Interviewer: The target is a metallo-beta-lactamase domain-containing protein from Flavonifractor plautii.

Target sequence: MLEAGGRRLTCLPAPGHTPGQLCFWDESDGILFTGDHVLFDISPNITPWNGMEDALGCYLDSLRTVRGLPARLALPGHRRPGALAPRVDALLEHHARRLDELTAILRARPGSTAYEAAAHMTWNIRSRSWDDFPLAQKWFAVGECIAHLDHLRRQGRLQREQQDGVWHAWAL

Starting minibinder sequence: MTKEEAKKELEKLVKEFPGDKEFSEFAKFMLAMFDDIFPSENYNDFLPVLKEVAKKLKKRRKKKR

Predicted starting complex, target first:
Amino acid sequence: MLEAGGRRLTCLPAPGHTPGQLCFWDESDGILFTGDHVLFDISPNITPWNGMEDALGCYLDSLRTVRGLPARLALPGHRRPGALAPRVDALLEHHARRLDELTAILRARPGSTAYEAAAHMTWNIRSRSWDDFPLAQKWFAVGECIAHLDHLRRQGRLQREQQDGVWHAWAL
Amino acid sequence: MTKEEAKKELEKLVKEFPGDKEFSEFAKFMLAMFDDIFPSENYNDFLPVLKEVAKKLKKRRKKKR
Repeated sequence: MLEAGGRRLTCLPAPGHTPGQLCFWDESDGILFTGDHVLFDISPNITPWNGMEDALGCYLDSLRTVRGLPARLALPGHRRPGALAPRVDALLEHHARRLDELTAILRARPGSTAYEAAAHMTWNIRSRSWDDFPLAQKWFAVGECIAHLDHLRRQGRLQREQQDGVWHAWAL
Repeated sequence: MTKEEAKKELEKLVKEFPGDKEFSEFAKFMLAMFDDIFPSENYNDFLPVLKEVAKKLKKRRKKKR
């Protein structure tokens, strides 16, 4: 329990974006302070972290946890607030579509690496081709692809094999 | 290539291109977080990105001279 600005806040763990991501719940006003867990203009980047086995799975579970709160308003770390439950539903649907997209890529290109698969996924950036991606965005794209591959494997939807130290993936 | 070898290669690239703000800031962040965001299981999956970084920086350094 925290007090800030005359409010009593319940600290809620919401691992996913980072292992230590937190939300803060103001029950009196029905406000959830979401940090980077729920954002309204973008989805937060999900990448593997050492010690976090299924980063995307953790993120999705954390979304479902806060969805149950009777919040009238979600207030992210960046300024645009919004309605919690519809945004959580949109984020859940977004990642379901991304997992389906990745599955289709793997069926068209069996044995793809994360780098190869990431090059074919849809990304919301202004570069026209994978070769023109800014270096940081290419890094985050590969990390996000790995997180989705890991989740597909956790769901029993993917098998993988290491070849020369690099993971290759097949849709099941 | 081991995770430790990849870290050393990134350190060499930072030293080799000290004036490139785009790479230097990115590389410093990656080195500071290295053990947290380079799980041993996946470090080779990122190698093509690291190799591309090195290639682009060497090309960019030649143009800036």

Designer: All structures and binding effects here are computational predictions, not experimental measurements.

Interviewer: Would E41Y with F46V make the binder worse or better?

Designer: Far worse, in the prediction. On binder helix 3, E41 forms a salt bridge with target R160, and F46 rests against target W139, V142, G143 and I146. Tyrosine removes the charge and valine probably underfills that nonpolar patch. The mutant has no reliable placement, and either mutation could be responsible.

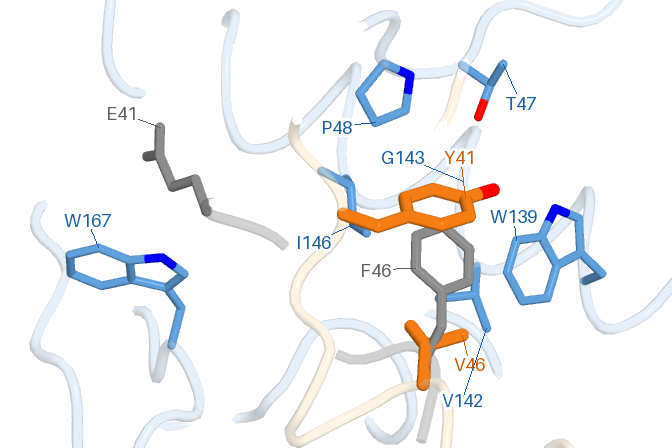
E41Y and F46V on the earlier pose, with old side chains gray, new ones orange, and target residues including W139, I146 and W167 blue. Throughout, dashed lines are the polar contacts of just the one model drawn; the discussion ignores those that don't recur across predictions.

Interviewer: Do F29M, M33H, S40E and F46Y together make a better binder?

Designer: Yes, a better predicted one, and it becomes the working design. Y46 keeps an aromatic ring against the same target patch. On helix 2, M29 gains contact with target F140, while H33 gives up methionine's contact with target W49. E40 only grazes target N50. No single mutation can take the credit.

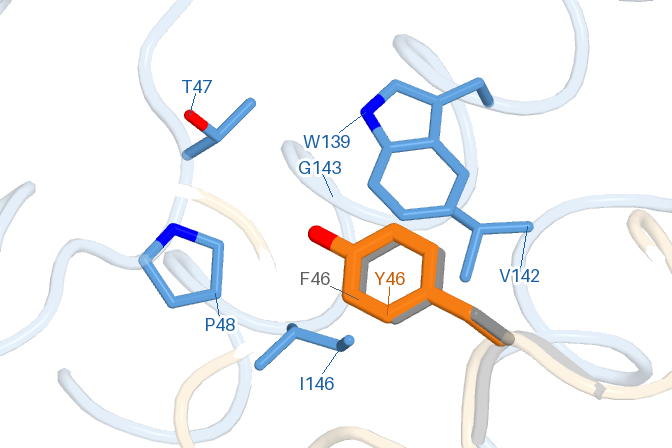
F46Y beside target W139, V142, G143 and I146.

Interviewer: Where does a mutant with E22K, P39V, E41K and N42T stand against the working design?

Designer: Far behind in predicted binding, with no dependable pose. Binder P39, in the loop between helices 2 and 3, had nestled against target P48, W49 and N50, N42 touched target I146, and E22 brushed target L135. Losing proline's rigidity could hurt, as could putting lysine near target R160, but the effects are inseparable.

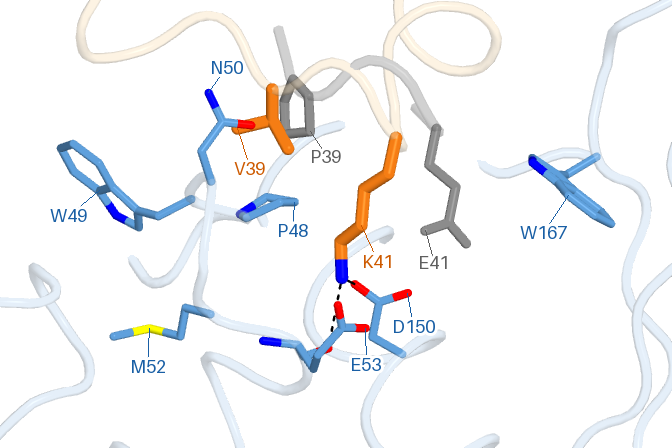
E41K and P39V with target P48, W49, N50 and W167.

Interviewer: Is binding preserved, improved or reduced by E22I alone?

Designer: Greatly reduced, as modelled. E22, on helix 2, only skims target L135, and isoleucine finds no stable partner. Binder F23 loses target L135 and M29 loses target F140, though N44 gains target V166. Helix 2 may shift, but these contacts hardly explain so large a drop.

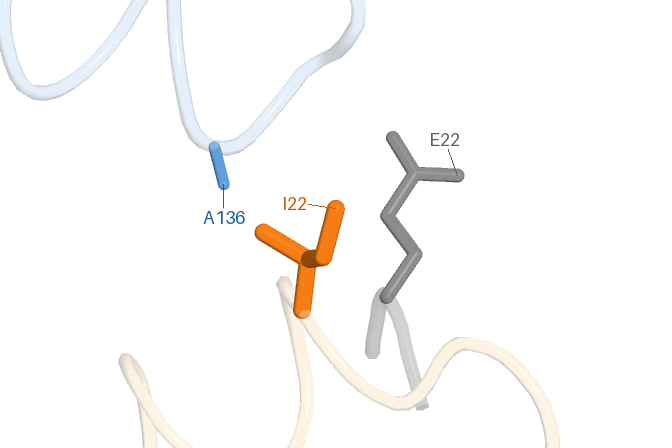
E22I near target A136, with the old binder laid onto the new pose.

Interviewer: What would you anticipate from E52D?

Designer: Essentially no predicted change. On helix 3, the shorter aspartate keeps the salt bridge to target K138 but loses glutamate's packing against it and the hydrogen bond to target Y115. That extra reach seems dispensable. The working design keeps E52.

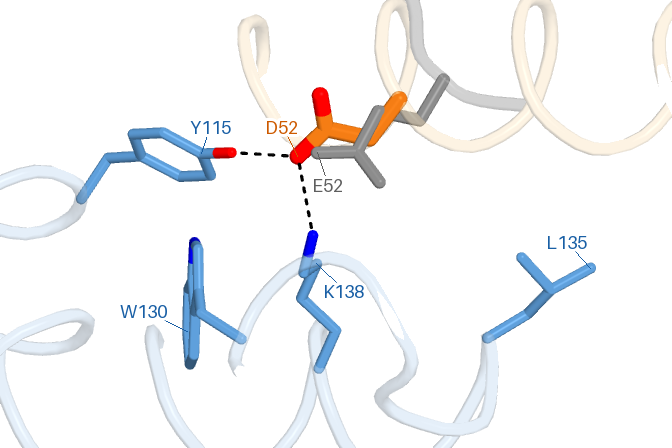
E52D with target Y115 and K138.

Interviewer: Should a mutant with E22D, F26Y, E41D and V49T bind worse than the working design?

Designer: Yes, far worse by prediction, and it has no trustworthy pose. Binder F26 had covered target L135, A136 and W139, and V49 lay against target Y115, K138 and W139. Both gain hydroxyls that may be costly to bury, while both acids shorten. These look like modest substitutions, and I cannot single one out.

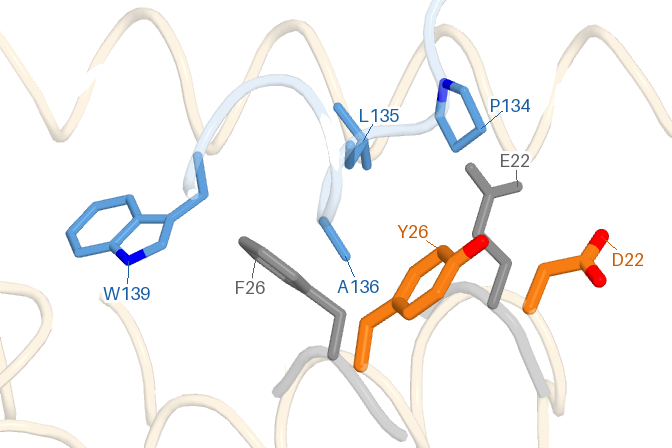
F26Y and E22D on the earlier pose, near target L135, A136 and W139.

Interviewer: Would E41Q with D45V make binding worse or better?

Designer: Much worse, computationally, with the placement left uncertain. Glutamine cannot retain E41's salt bridge to target R160, and valine's side chain cannot replace D45's hydrogen bond to the backbone of target W167. Together they may loosen helix 3 from those target strands.

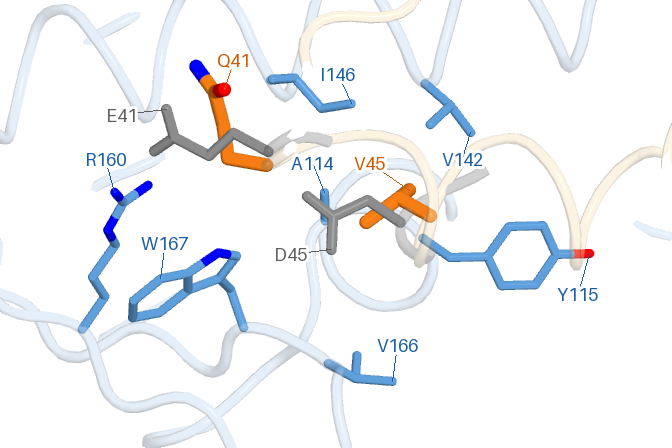
D45V and E41Q with target I146, R160 and W167.

Interviewer: Does K21P make a better binder?

Designer: No, the prediction is about the same, so K21 stays. Neither residue holds a contact with the target. Proline often disrupts helices, but this spot near the start of helix 2 apparently tolerates it.

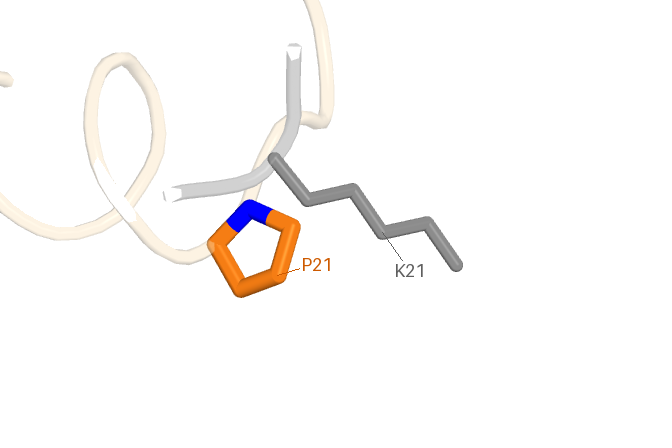
K21P, with no target residue close enough to draw.

Interviewer: Where does F38V with L47Q stand?

Designer: Ahead in predicted binding, so both join the working design. In the binder's loop, valine still touches target W139, as phenylalanine did. Neither leucine nor glutamine at 47 has a steady target contact here. Binder L50 gains contact with W139 and I37 loses it, so repacking around that ring may contribute.

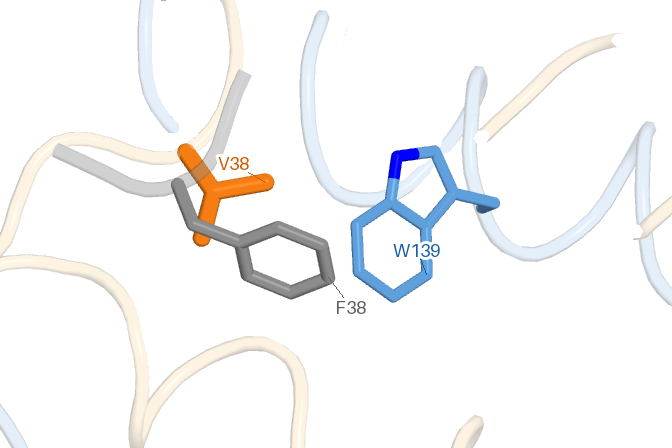
F38V beside target W139.

Interviewer: Is binding preserved, improved or reduced by Y43A with K63A?

Designer: Improved, in the model, and both are carried forward. Neither helix 3 position engages the target before or after, so the effect looks indirect, perhaps through alanine's preference for helices. Binder N44 gains target V166, V49 trades target K138 for V142, and K56 hydrogen-bonds to the backbone of target D131. Binder V38 and D45 lose some packing.

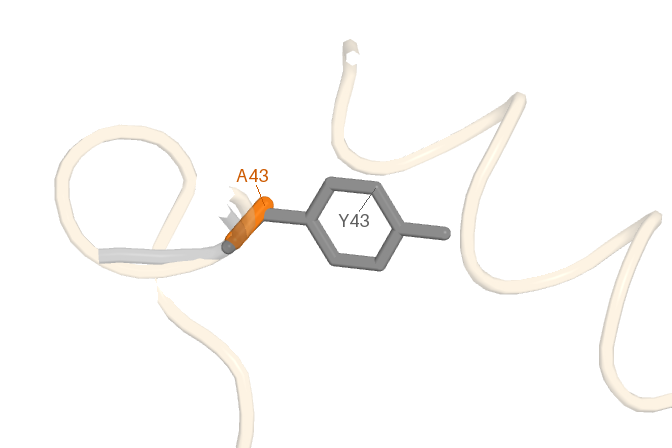
Y43A, with no target residue near enough to show.

Interviewer: What would you expect from K3Q?

Designer: Essentially unchanged predicted binding. K3, on helix 1, makes only glancing contact with target N50, and glutamine makes no lasting one, so there is little to lose. The working design keeps K3.

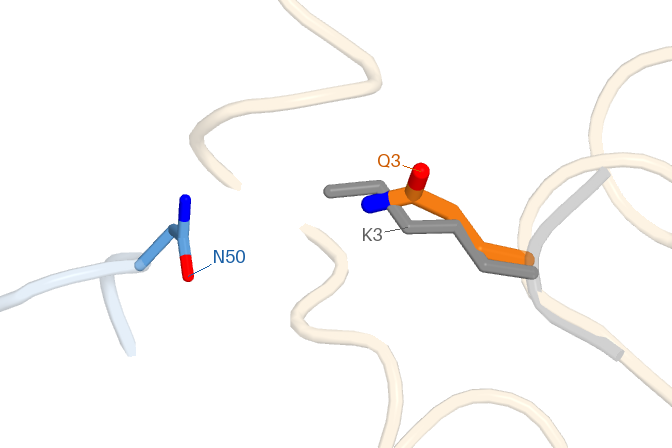
K3Q near target N50.

Interviewer: Should P48V with V49N in the binder weaken binding?

Designer: Yes, the predicted loss is large. V48 keeps target Y115 and adds V166, but N49 holds only Y115, losing valine's packing on target W139 and V142. Binder E52 also loses its hydrogen bond to Y115. I suspect polar asparagine suits this greasy patch poorly, although the proline's removal could contribute.

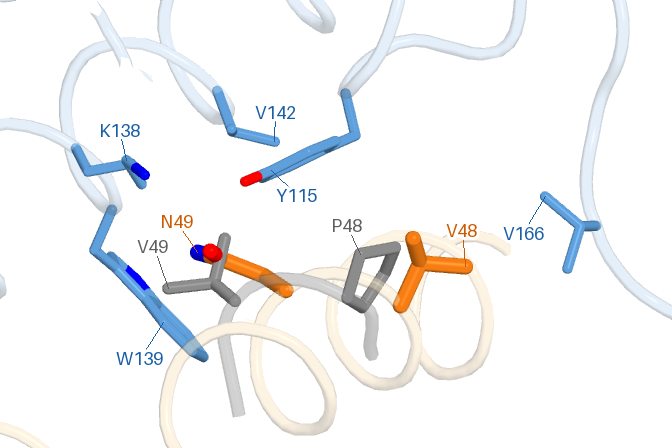
V49N and P48V with target Y115, W139, V142 and V166.

Interviewer: Would N44S make the binder worse or better?

Designer: Better, by prediction, and it enters the working design. Serine keeps asparagine's hydrogen bond to the backbone of target G165 and its contact with V166. It adds a hydrogen bond to target Q162 and packs against Q162 and W167. Binder M1 also gains a backbone hydrogen bond with G165. The smaller polar side chain probably lets helix 3 settle closer to this turn in the target.

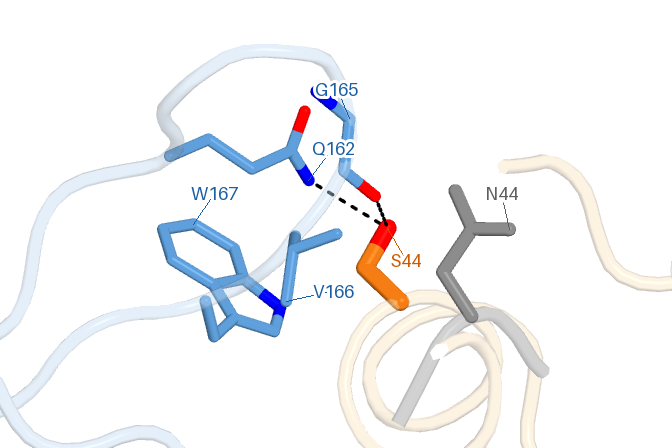
N44S with target Q162, G165, V166 and W167.

Interviewer: Do S44P and V53P make a better binder?

Designer: No, a far worse predicted one, without a credible pose. Proline removes the hydroxyl at 44, and at 53 it replaces a valine resting on target L135. Lacking a backbone amide hydrogen, the two prolines may also distort helix 3.

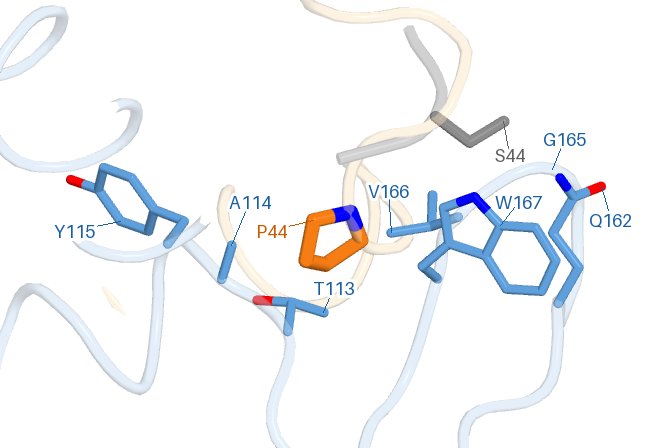
S44P on the earlier pose, near target Q162, G165 and W167.

Interviewer: Where does E52H with K62R stand?

Designer: Level with the working design in predicted binding, so neither is kept. Histidine gives up the salt bridge to target K138 but hydrogen-bonds to both K138 and Y115, and removes a negative charge near target D131. Those effects may cancel. Position 62 stays out of contact.

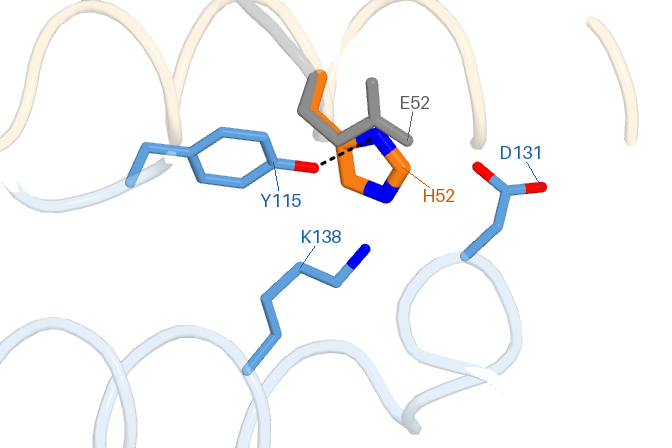
E52H with target Y115, D131 and K138.

Interviewer: Is binding preserved, improved or reduced by V38L with P48A?

Designer: Reduced, as computed. Leucine loses valine's faint contact with target W139. Binder P48 now spans target T113, Y115 and V166, whereas alanine reaches only Y115. Binder N42 also loses target I146 and its hydrogen bond to target D150. Proline's ring may help seat the helix, though this pair doesn't isolate it.

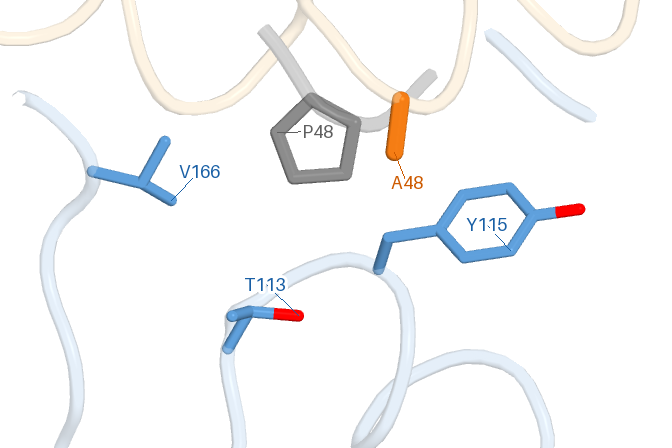
P48A with target T113, Y115 and V166.

Interviewer: What would you anticipate from N42K?

Designer: A predicted decline. Lysine keeps contact with target P48 and I146 and turns the hydrogen bond with target D150 into a salt bridge, but brings positive charge close to target R160. Binder S44 loses target Q162, and M1 loses target G165. The new salt bridge apparently cannot pay for those disturbances.

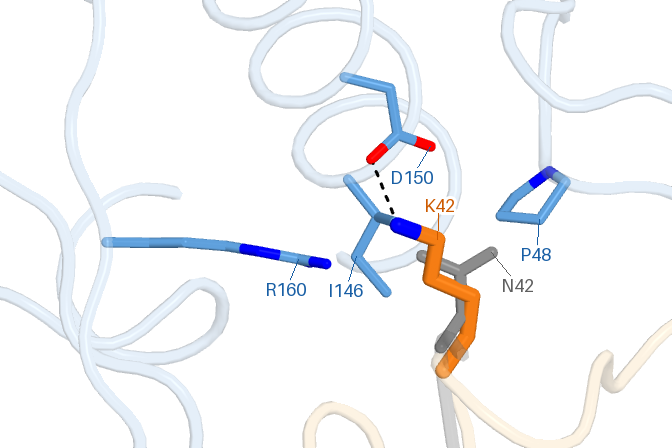
N42K with target P48, I146, D150 and R160.

Interviewer: Should E41L with N42V bind worse than the working design?

Designer: Yes, it is predicted to. L41 retains the backbone hydrogen bond to target W167, which needs no particular side chain, and E41's earlier salt bridge is already absent from the working design. V42 still touches target P48 and I146 but cannot hydrogen-bond to D150. The S44 and M1 hydrogen bonds to target Q162 and G165 disappear again, suggesting that asparagine helps position this end of the helix.

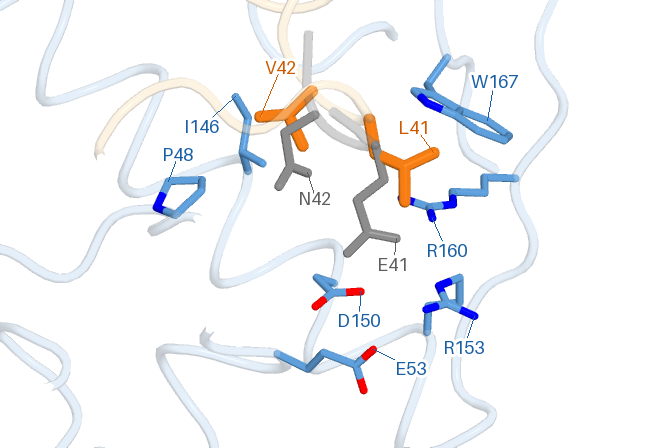
N42V and E41L with target I146, D150, R160 and W167.

Interviewer: Would D36F with R60T make binding worse or better?

Designer: Worse, in the prediction. At the end of helix 2, phenylalanine keeps aspartate's contact with target W49 and backbone hydrogen bond with N50, gaining no new partner. T60 loses arginine's light touch on target L135. Further away, binder N42 loses its bond to target D150 and S44 loses packing on Q162 and V166. The local contacts don't explain why.

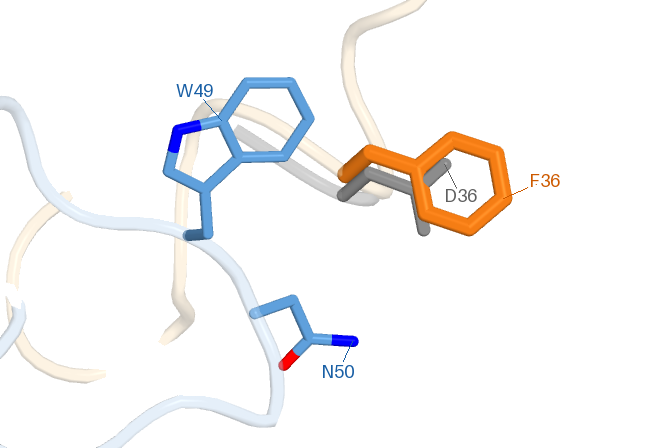
D36F beside target W49 and N50.

Interviewer: Which design is best overall?

Designer: The working design carrying F29M, M33H, F38V, S40E, Y43A, N44S, F46Y, L47Q and K63A. Its predicted binding is far better than the start's, and its interface is confidently modelled.

Final sequence: MTKEEAKKELEKLVKEFPGDKEFSEFAKMMLAHFDDIVPEENASDYQPVLKEVAKKLKKRRKAKR

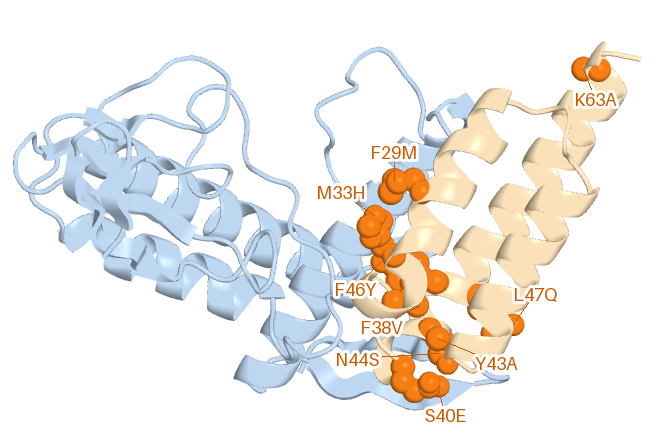
The final complex, with the target pale blue, the binder pale orange, and side chains that differ from the start as orange spheres.

Interviewer: What does this target want from a binder?

Designer: The predictions favor nonpolar packing around target W139, supplied by binder F26, M30, Y46, V49 and L50, with an aromatic ring at 46 extending to target I146. Binder F23, V53 and L57 cover target L135. Prolines fit at two binder positions: 39, against target P48, W49 and N50, and 48, against target T113, Y115 and V166.

Beside that packing, they favor small, neutral hydrogen-bonding side chains: serine at 44 for target Q162 and G165, and asparagine at 42 for target D150. Backbone bonds from binder positions 1, 36 and 41 complete the fit. Position 52 accepts glutamate, aspartate or histidine.

They argue against lysine at 42 and isoleucine at 22. More tentatively, because these come with other mutations, avoid polar residues at 49, a small residue at 46, and prolines at 44 or 53. Every mutant that replaces E41 also fares worse, though none changes it alone, so keeping it is the cautious choice.